The target was ferredoxin from Paenibacillaceae.

Target sequence: MHNGNRTEWFWKTIQRANSDREKLKDVLWNFELDELISFQEEFVDFSIELQDQPYTDYMEESEDGIEDIANWVVSKGKAFYDEILRNPQSLPRSVNLLSHEILYGVADEVCFEKYRKSTEVY

Starting nanobody (VHH), numbered sequentially along the chain rather than by an antibody scheme: QVQLQESGGGLVQAGGSLRLSCAASGSISSFSILGWYRQAPGKEREFVAAIAGRKITFYADSVKGRFTISRDNAKNTVYLQMNSLKPEDTAVYYCAVSNTGDFDFDYWGQGTQVTVSS

The two are predicted to dock like this:
Amino acid sequence: MHNGNRTEWFWKTIQRANSDREKLKDVLWNFELDELISFQEEFVDFSIELQDQPYTDYMEESEDGIEDIANWVVSKGKAFYDEILRNPQSLPRSVNLLSHEILYGVADEVCFEKYRKSTEVY
Amino acid sequence: QVQLQESGGGLVQAGGSLRLSCAASGSISSFSILGWYRQAPGKEREFVAAIAGRKITFYADSVKGRFTISRDNAKNTVYLQMNSLKPEDTAVYYCAVSNTGDFDFDYWGQGTQVTVSS
């Protein structure tokens, strides 16, 4: 479930990161706790959409592999995410483990470094 | 209830490596936070590392880049890979679990000794 203003803000934030975890850390460093939580909520919501049929028919069957591909697609930005929704056959069956491109969990890293808390959204 | 058993401690020279394991039994969920703390003689117990969910990790500044926490979901086991060990890493290392998803840990292991010699 996505709010239009919050969704636009989320994808703009992803775009600024350019699939780079360190760039995302720099962007998120200026966020307050509520914004970090909101960012993680949107990330998980978009990622979960891809962790069910028909999308999983085109992915690795492992639970970890499915999550990695979904999180990677979200990390690539709105244009790519929307393309996958329209054409799930374009999904890779697996992704190389390119940890620097997967942006999942960076909000929790920043949250811990700034506030010694987690977002509690996983 | 949760029970925790640490293993893998020992004596190692500075610059060496050790891998700690913590086997958890009982009610552990995907929302639990599993962590490692350590306590040297005469000092307060201090946070080392934690893992939440499948892949979200947290580290104390003193161990970043040297220690890696990981979790084997199939075995309910958490690991702490400790590289580039220093004498100041000498401590009893405790595994801990929070089932509430915060850093208030409810369950603790008995500890395993790590000794790093010069």

All structures and changes in binding described here came from computational prediction, and none was measured at the bench.

The first design carried A52S in the binder's CDR2 and was a far poorer predicted binder than the starting nanobody. A52 had rested against the target's Y122, whereas the serine variant could not be placed reliably. A hydroxyl may be hard to accommodate where a small nonpolar group meets that ring. The starting sequence remained the working design.

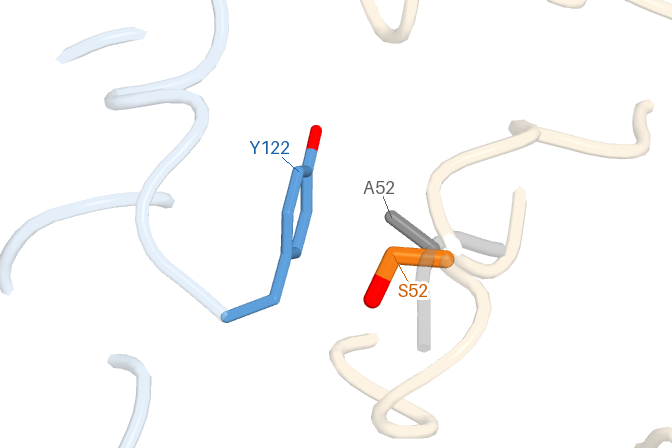
A52S beside target Y122, with the old side chain in gray, the new one in orange and target residues in blue. Here and below, any dashes link polar atoms that lie close in one sampled model; some don't hold up in repeat predictions, and the text doesn't count them.

R54Q, also in CDR2, left predicted affinity about the same. The arginine had formed salt bridges with the target's acidic E63, D64 and E67, while glutamine made no consistent contact. Those bridges apparently added little net benefit, perhaps because exposed charges interact nearly as well with water. The substitution was not kept.

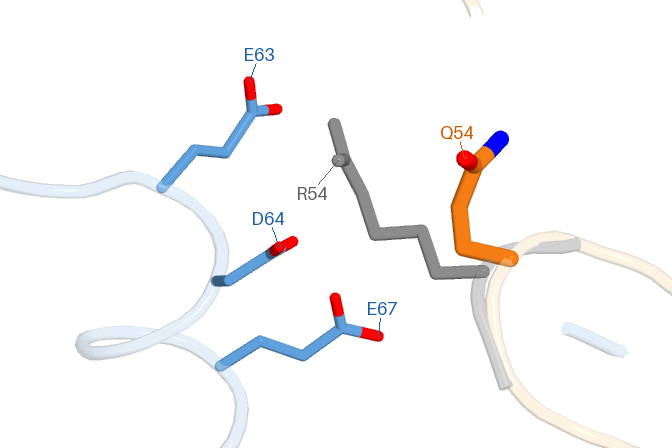
R54Q with target E63, D64 and E67.

R54H was predicted to strengthen binding. In place of arginine's salt bridges, histidine lay against target D64 and E67 and hydrogen-bonded to D68. A compact ring offering both packing and a hydrogen bond seemed to suit this patch better than a long, flexible cation. This became the working design.

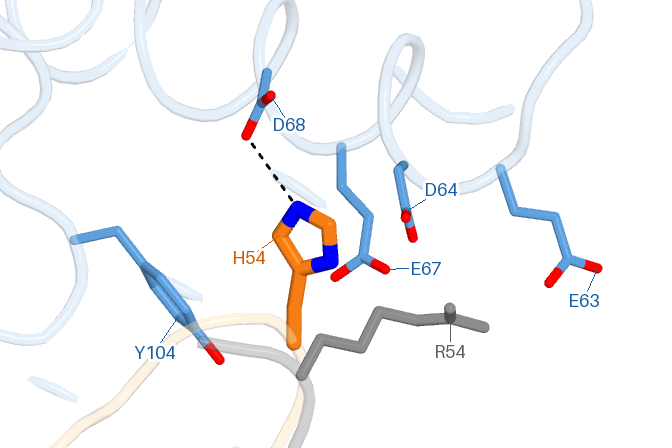
R54H with target E63, D64, E67, D68 and Y104.

With F31H+T57K+F58M+Y59W, spanning CDR1 and CDR2, predicted affinity was much lower. Binder F58 had covered target D108, F112 and S118, while the other three positions only grazed the surface. No dependable complex emerged for the variant, and it was dropped. Losing the aromatic ring at 58 was a plausible cause, but could not be separated from the other changes.

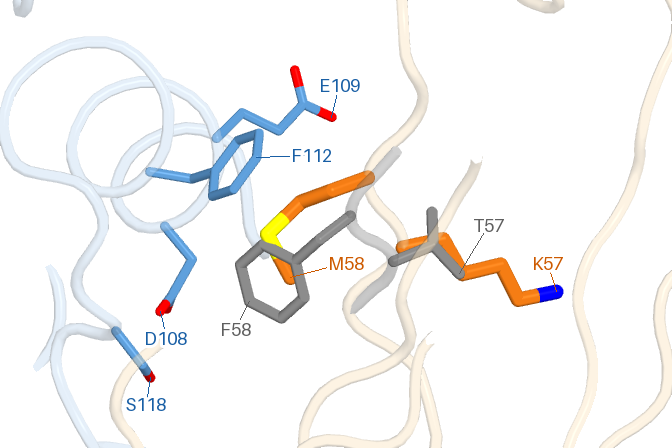
F58M and T57K with target D108, E109, F112 and S118.

F31W+T100V+G101S+F103M, in CDR1 and CDR3, was predicted to weaken binding severely. Binder F31 and T100 had been peripheral, but the G101 backbone had hydrogen-bonded to target S118 and Y122, and F103 had sat against F112, K117 and S118. The variant's placement was uncertain, so a disturbed CDR3 was only one possible explanation. The working design stood.

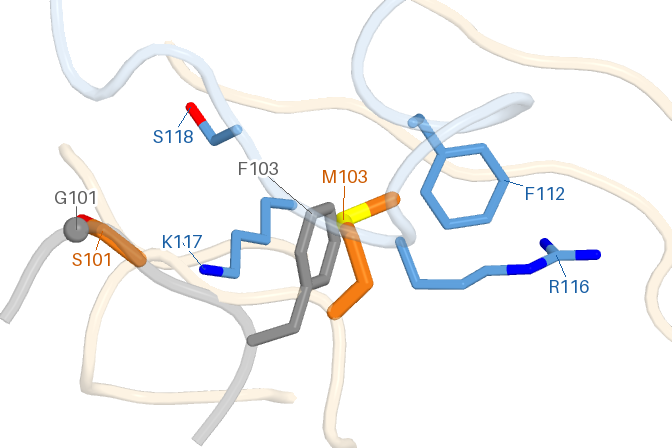
G101S and F103M with target F112, R116, K117 and S118.

H54K gave a poorer predicted binder and was set aside. Lysine made salt bridges with target E63 and E67 but gave up histidine's packing and its hydrogen bond to D68. Binder F58 and G101 also lost their contacts with target S118. As with arginine, charge pairing at 54 appeared less useful than the fit of the ring.

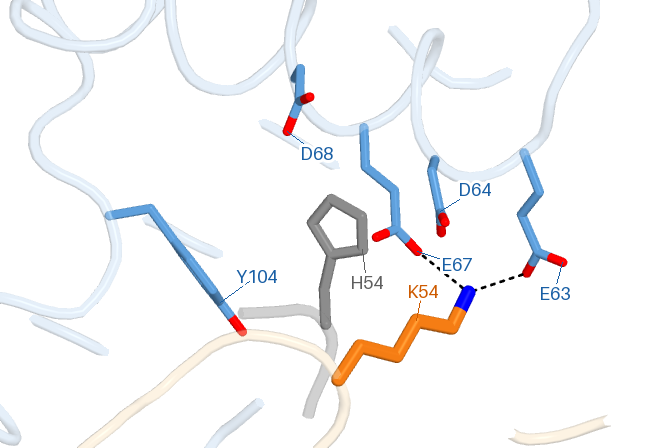
H54K with target E63, D64, E67, D68 and Y104.

Predicted affinity was lower with D102S in CDR3, which was not adopted. The aspartate had been close to the like-charged target E120, and serine removed that repulsion while only brushing R116. Binder K55 gained contacts with target E67 and Y104, but F58 left target S118, and G101 switched to a backbone-to-backbone hydrogen bond with that residue. These mixed changes did not clearly explain the loss.

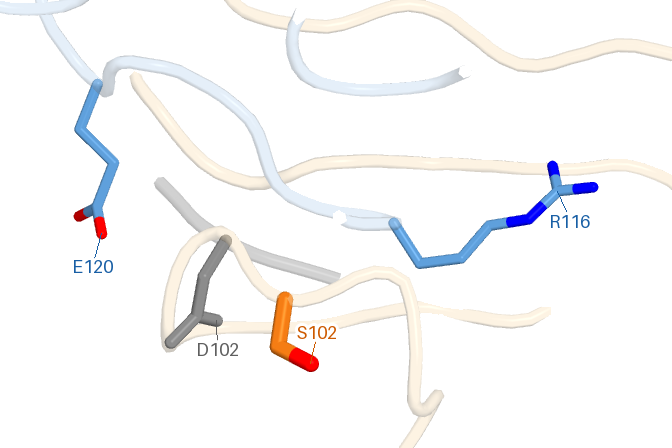
D102S with target R116 and E120.

F103L, next along CDR3, was a much poorer predicted binder and was discarded. The phenylalanine had lain across target F112, K117 and S118, and with leucine no reliable binding arrangement was found. In this sequence background, the smaller side chain may have been unable to replace the ring's broad contact.

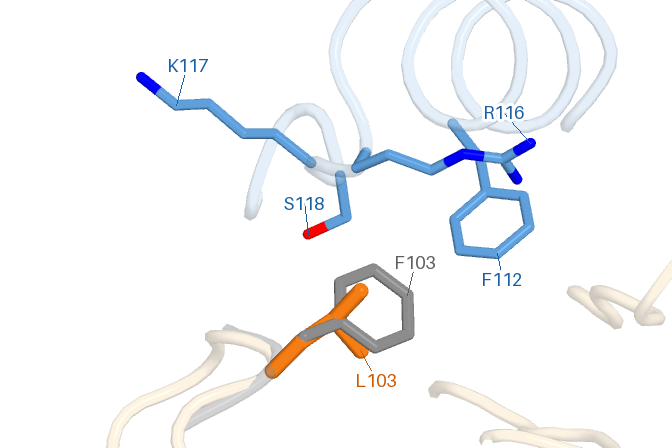
F103L laid onto the earlier design's pose, with target F112, R116, K117 and S118.

G53P+I56L+D102S+F103L was predicted to strengthen binding greatly and became the working design. In CDR2, proline sat against target Y122, which glycine had only skimmed. Binder L56 retained target G105, D108 and Y122 but left Y104, while binder H54 gained contact with Y104 and Y122, including a hydrogen bond to the latter's backbone. In CDR3, S102 removed the charge near target E120 and L103 reached the same residues as phenylalanine had, although G101 lost its hydrogen bond to target S118.

Proline may have stiffened CDR2 and helped it close around the tyrosine, but no substitution could be credited individually. D102S and F103L had each been unfavorable alone, so their effects evidently depended on the surrounding sequence.

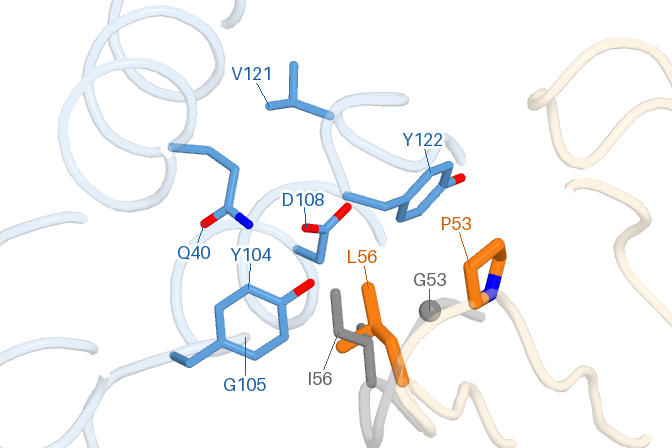
I56L and G53P with target Q40, Y104, G105, D108, V121 and Y122.

L56F+Y59Q+G101W+S102T, across CDR2 and CDR3, lowered predicted affinity sharply and was not retained. Binder L56 had fitted against target G105, D108 and Y122, and the G101 backbone had bonded to Y122, while Y59 and S102 made only glancing contact. The variant had no trustworthy docked structure. Large rings at 56 and 101 could have crowded the tyrosine, though neither was tested alone.

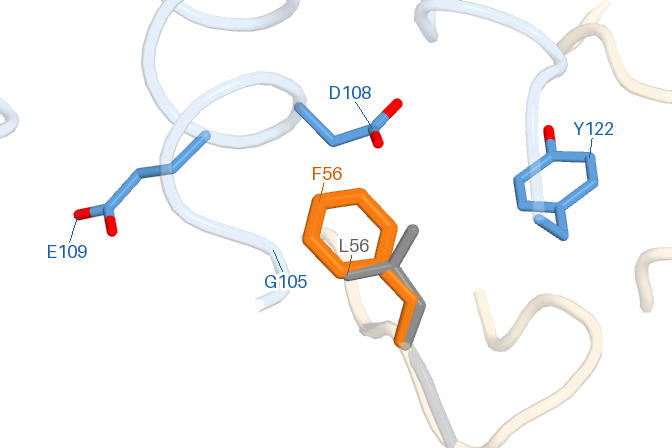
L56F laid onto the earlier design's pose, with target G105, D108, E109 and Y122.

I33P in CDR1 was predicted to weaken binding, and isoleucine stayed. It had leaned against target Y122, which proline hardly reached. Binder L103 also lost target K117, and relief of a like-charge approach between binder K64 and target K25 did not compensate. The longer hydrophobic side chain probably helped enclose the tyrosine.

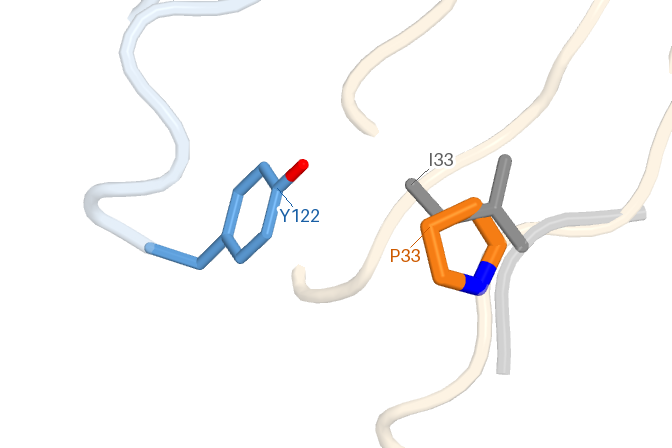
I33P with target Y122.

The design with K55M+G101F+S102N+L103F was a far poorer predicted binder and went no further. In CDR2, K55 had only lightly contacted target D64 and D68. In CDR3, the changes affected G101's backbone link to target Y122, the marginal S102, and L103's seat on F112, K117 and S118. The complex could not be modelled with confidence. Bulk at 101 was again a suspect, but remained confounded with the other substitutions.

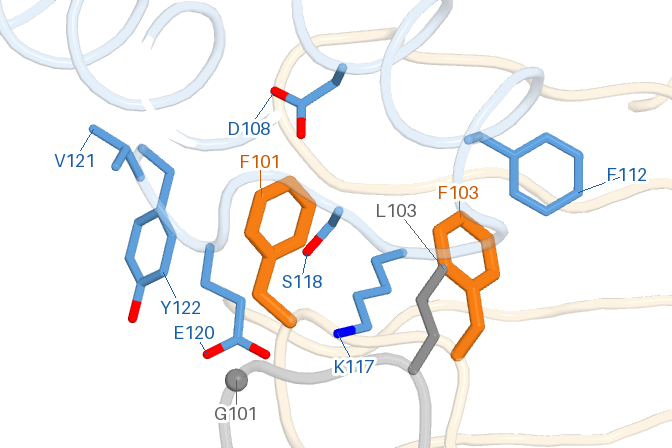
G101F and L103F with target D108, F112, K117, S118, E120, V121 and Y122.

For L103I, predicted affinity was lower, so leucine was kept. Isoleucine still met target F112 and S118 but no longer K117. The two residues are the same size, which suggested that branching nearer the backbone reduced the side chain's reach across this patch.

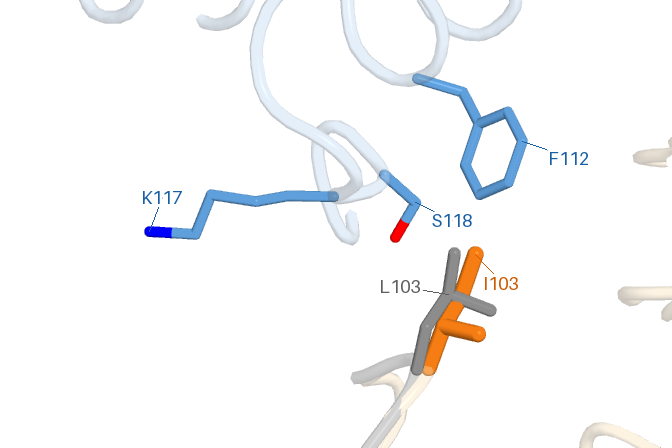
L103I with target F112, K117 and S118.

K55R in CDR2 produced a better predicted binder and was carried forward as the working design. Lysine had only grazed target D64 and D68. Arginine lay along D64, hydrogen-bonded to its backbone and formed salt bridges with D64, E67 and D68. Its broad guanidinium group can donate hydrogen bonds in several directions, which probably suited the clustered carboxylates on this helix.

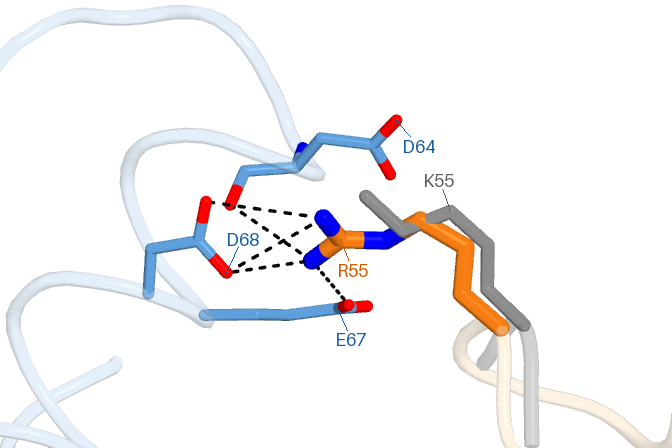
K55R with target D64, E67 and D68.

A52D was predicted to weaken binding substantially and was rejected. Aspartate still touched target Y122, as alanine had, but binder I33 and L56 lost that tyrosine and H54 lost target Y104. Together with the serine result, this suggested that a larger, polar group at 52 disrupted the close packing around Y122.

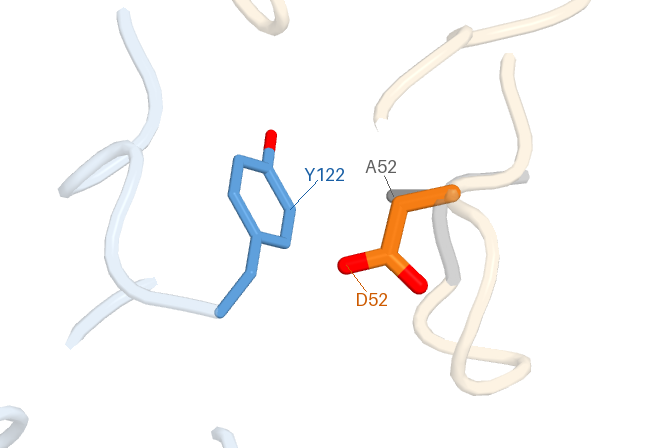
A52D with target Y122.

Predicted affinity fell steeply with A52P+R55L+G101P+S102D, leaving the working design unchanged. Binder A52 and G101 had contacted target Y122, R55 had engaged the acidic helix, and S102 had by now settled against E120. No credible placement was obtained. Leucine could not make arginine's salt bridges, the prolines constrained both loops, and aspartate restored a negative charge near E120, so several explanations were possible.

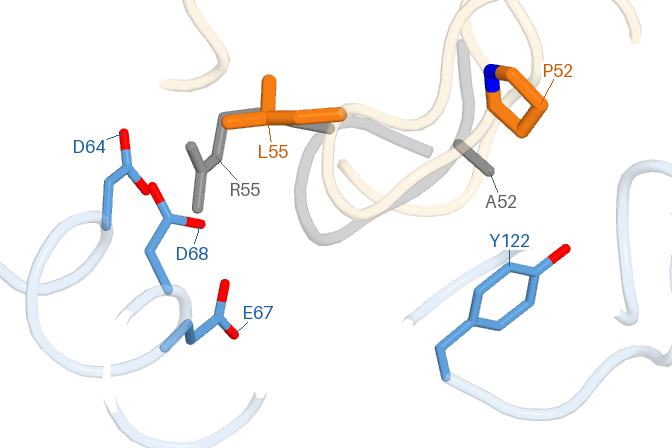
R55L and A52P with target D64, E67, D68 and Y122.

H54R+R55K+L56I+G101S yielded a much poorer predicted binder and was not taken forward. The nanobody shifted on the target. Binder R54 formed a salt bridge with target E67 and still met Y104 and Y122, but K55 kept only D68 from arginine's network. Binder I56 traded target G105 for Y104, and S101 bonded to S118 and E120 instead of Y122.

Elsewhere, binder I33 moved from target Y122 to F112, F47 lost F112, F58 moved from D108 to E113, and L103 gained a backbone hydrogen bond with R116. The new contacts apparently did not make up for the old arrangement, and the shift could not be assigned to one substitution.

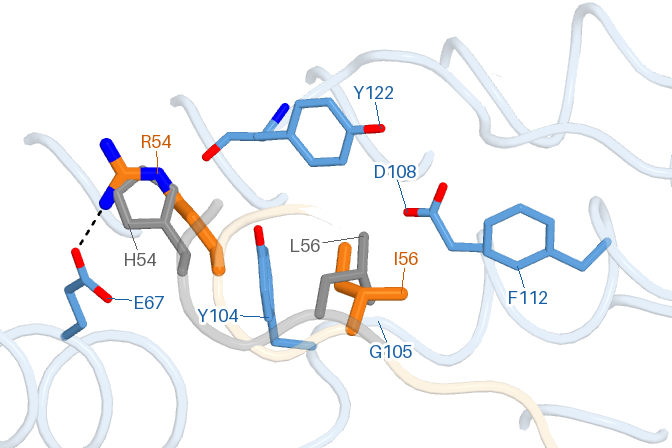
L56I and H54R with target E67, Y104, G105, D108, F112 and Y122.

P53I was predicted to weaken binding markedly, so proline stayed. Its ring had rested on target Y122, while the isoleucine variant found no convincing position on the target. Hydrophobicity alone was apparently insufficient, and proline's compact shape or its restraint on the CDR2 backbone may have mattered.

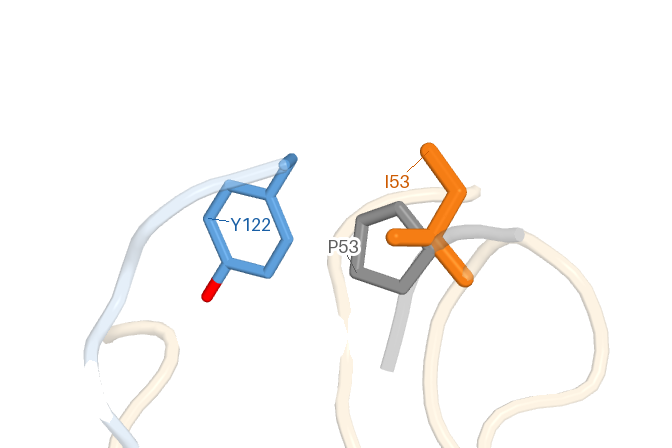
P53I with target Y122.

L56I alone made no appreciable difference to predicted affinity, and the working design kept leucine. Both side chains contacted target D108 and Y122, with isoleucine meeting Y104 in place of G105. Either branched aliphatic residue seemed adequate, making position 56 an unlikely sole cause of the earlier large gain or loss in combinations that swapped the two.

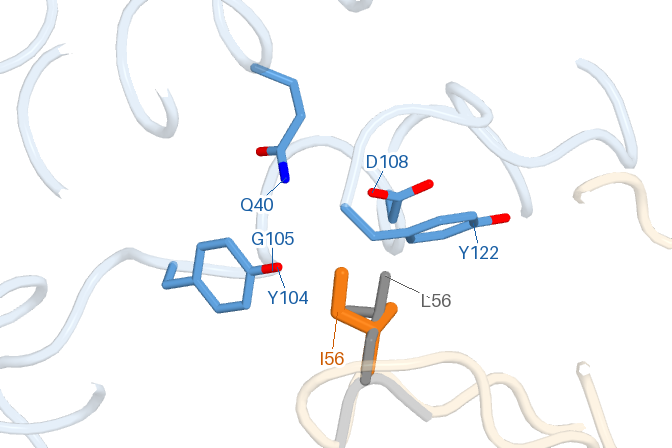
L56I with target Q40, Y104, G105, D108 and Y122.

The best design overall carried G53P+R54H+K55R+I56L+D102S+F103L. It was a far better predicted binder than the starting nanobody, with a confidently modelled interface.

Final sequence: QVQLQESGGGLVQAGGSLRLSCAASGSISSFSILGWYRQAPGKEREFVAAIAPHRLTFYADSVKGRFTISRDNAKNTVYLQMNSLKPEDTAVYYCAVSNTGSLDFDYWGQGTQVTVSS

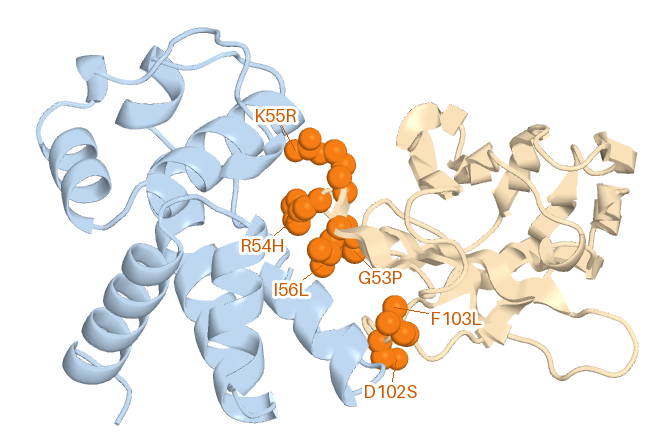
The whole final complex, with the target in pale blue, the binder in pale orange and side chains that differ from the start as orange spheres.

The predictions favored a close, mostly nonpolar enclosure of target Y122. On the binder, this meant isoleucine at 33, a small alanine at 52, proline at 53 and leucine or isoleucine at 56, with a backbone hydrogen bond from G101. At the acidic helix bearing target D64, E67 and D68, they favored arginine at binder position 55. Beside it, histidine was preferred at 54, where it hydrogen-bonded to target E67 and contacted Y104 and Y122.

Target F112 was covered by binder F47, F58 and L103, with leucine's reach to K117 apparently giving it the edge over isoleucine. Binder S102 lay against target E120, and framework K64 paired with target E113. Serine at 102 and leucine at 103 were favored only as part of the combination that also changed CDR2.

The predictions argued against polar residues at binder position 52, proline at 33, isoleucine at 53 or 103, and lysine at 54, even beside an acidic surface. Every design that replaced G101 or F58 also fared badly, although those positions were never changed alone.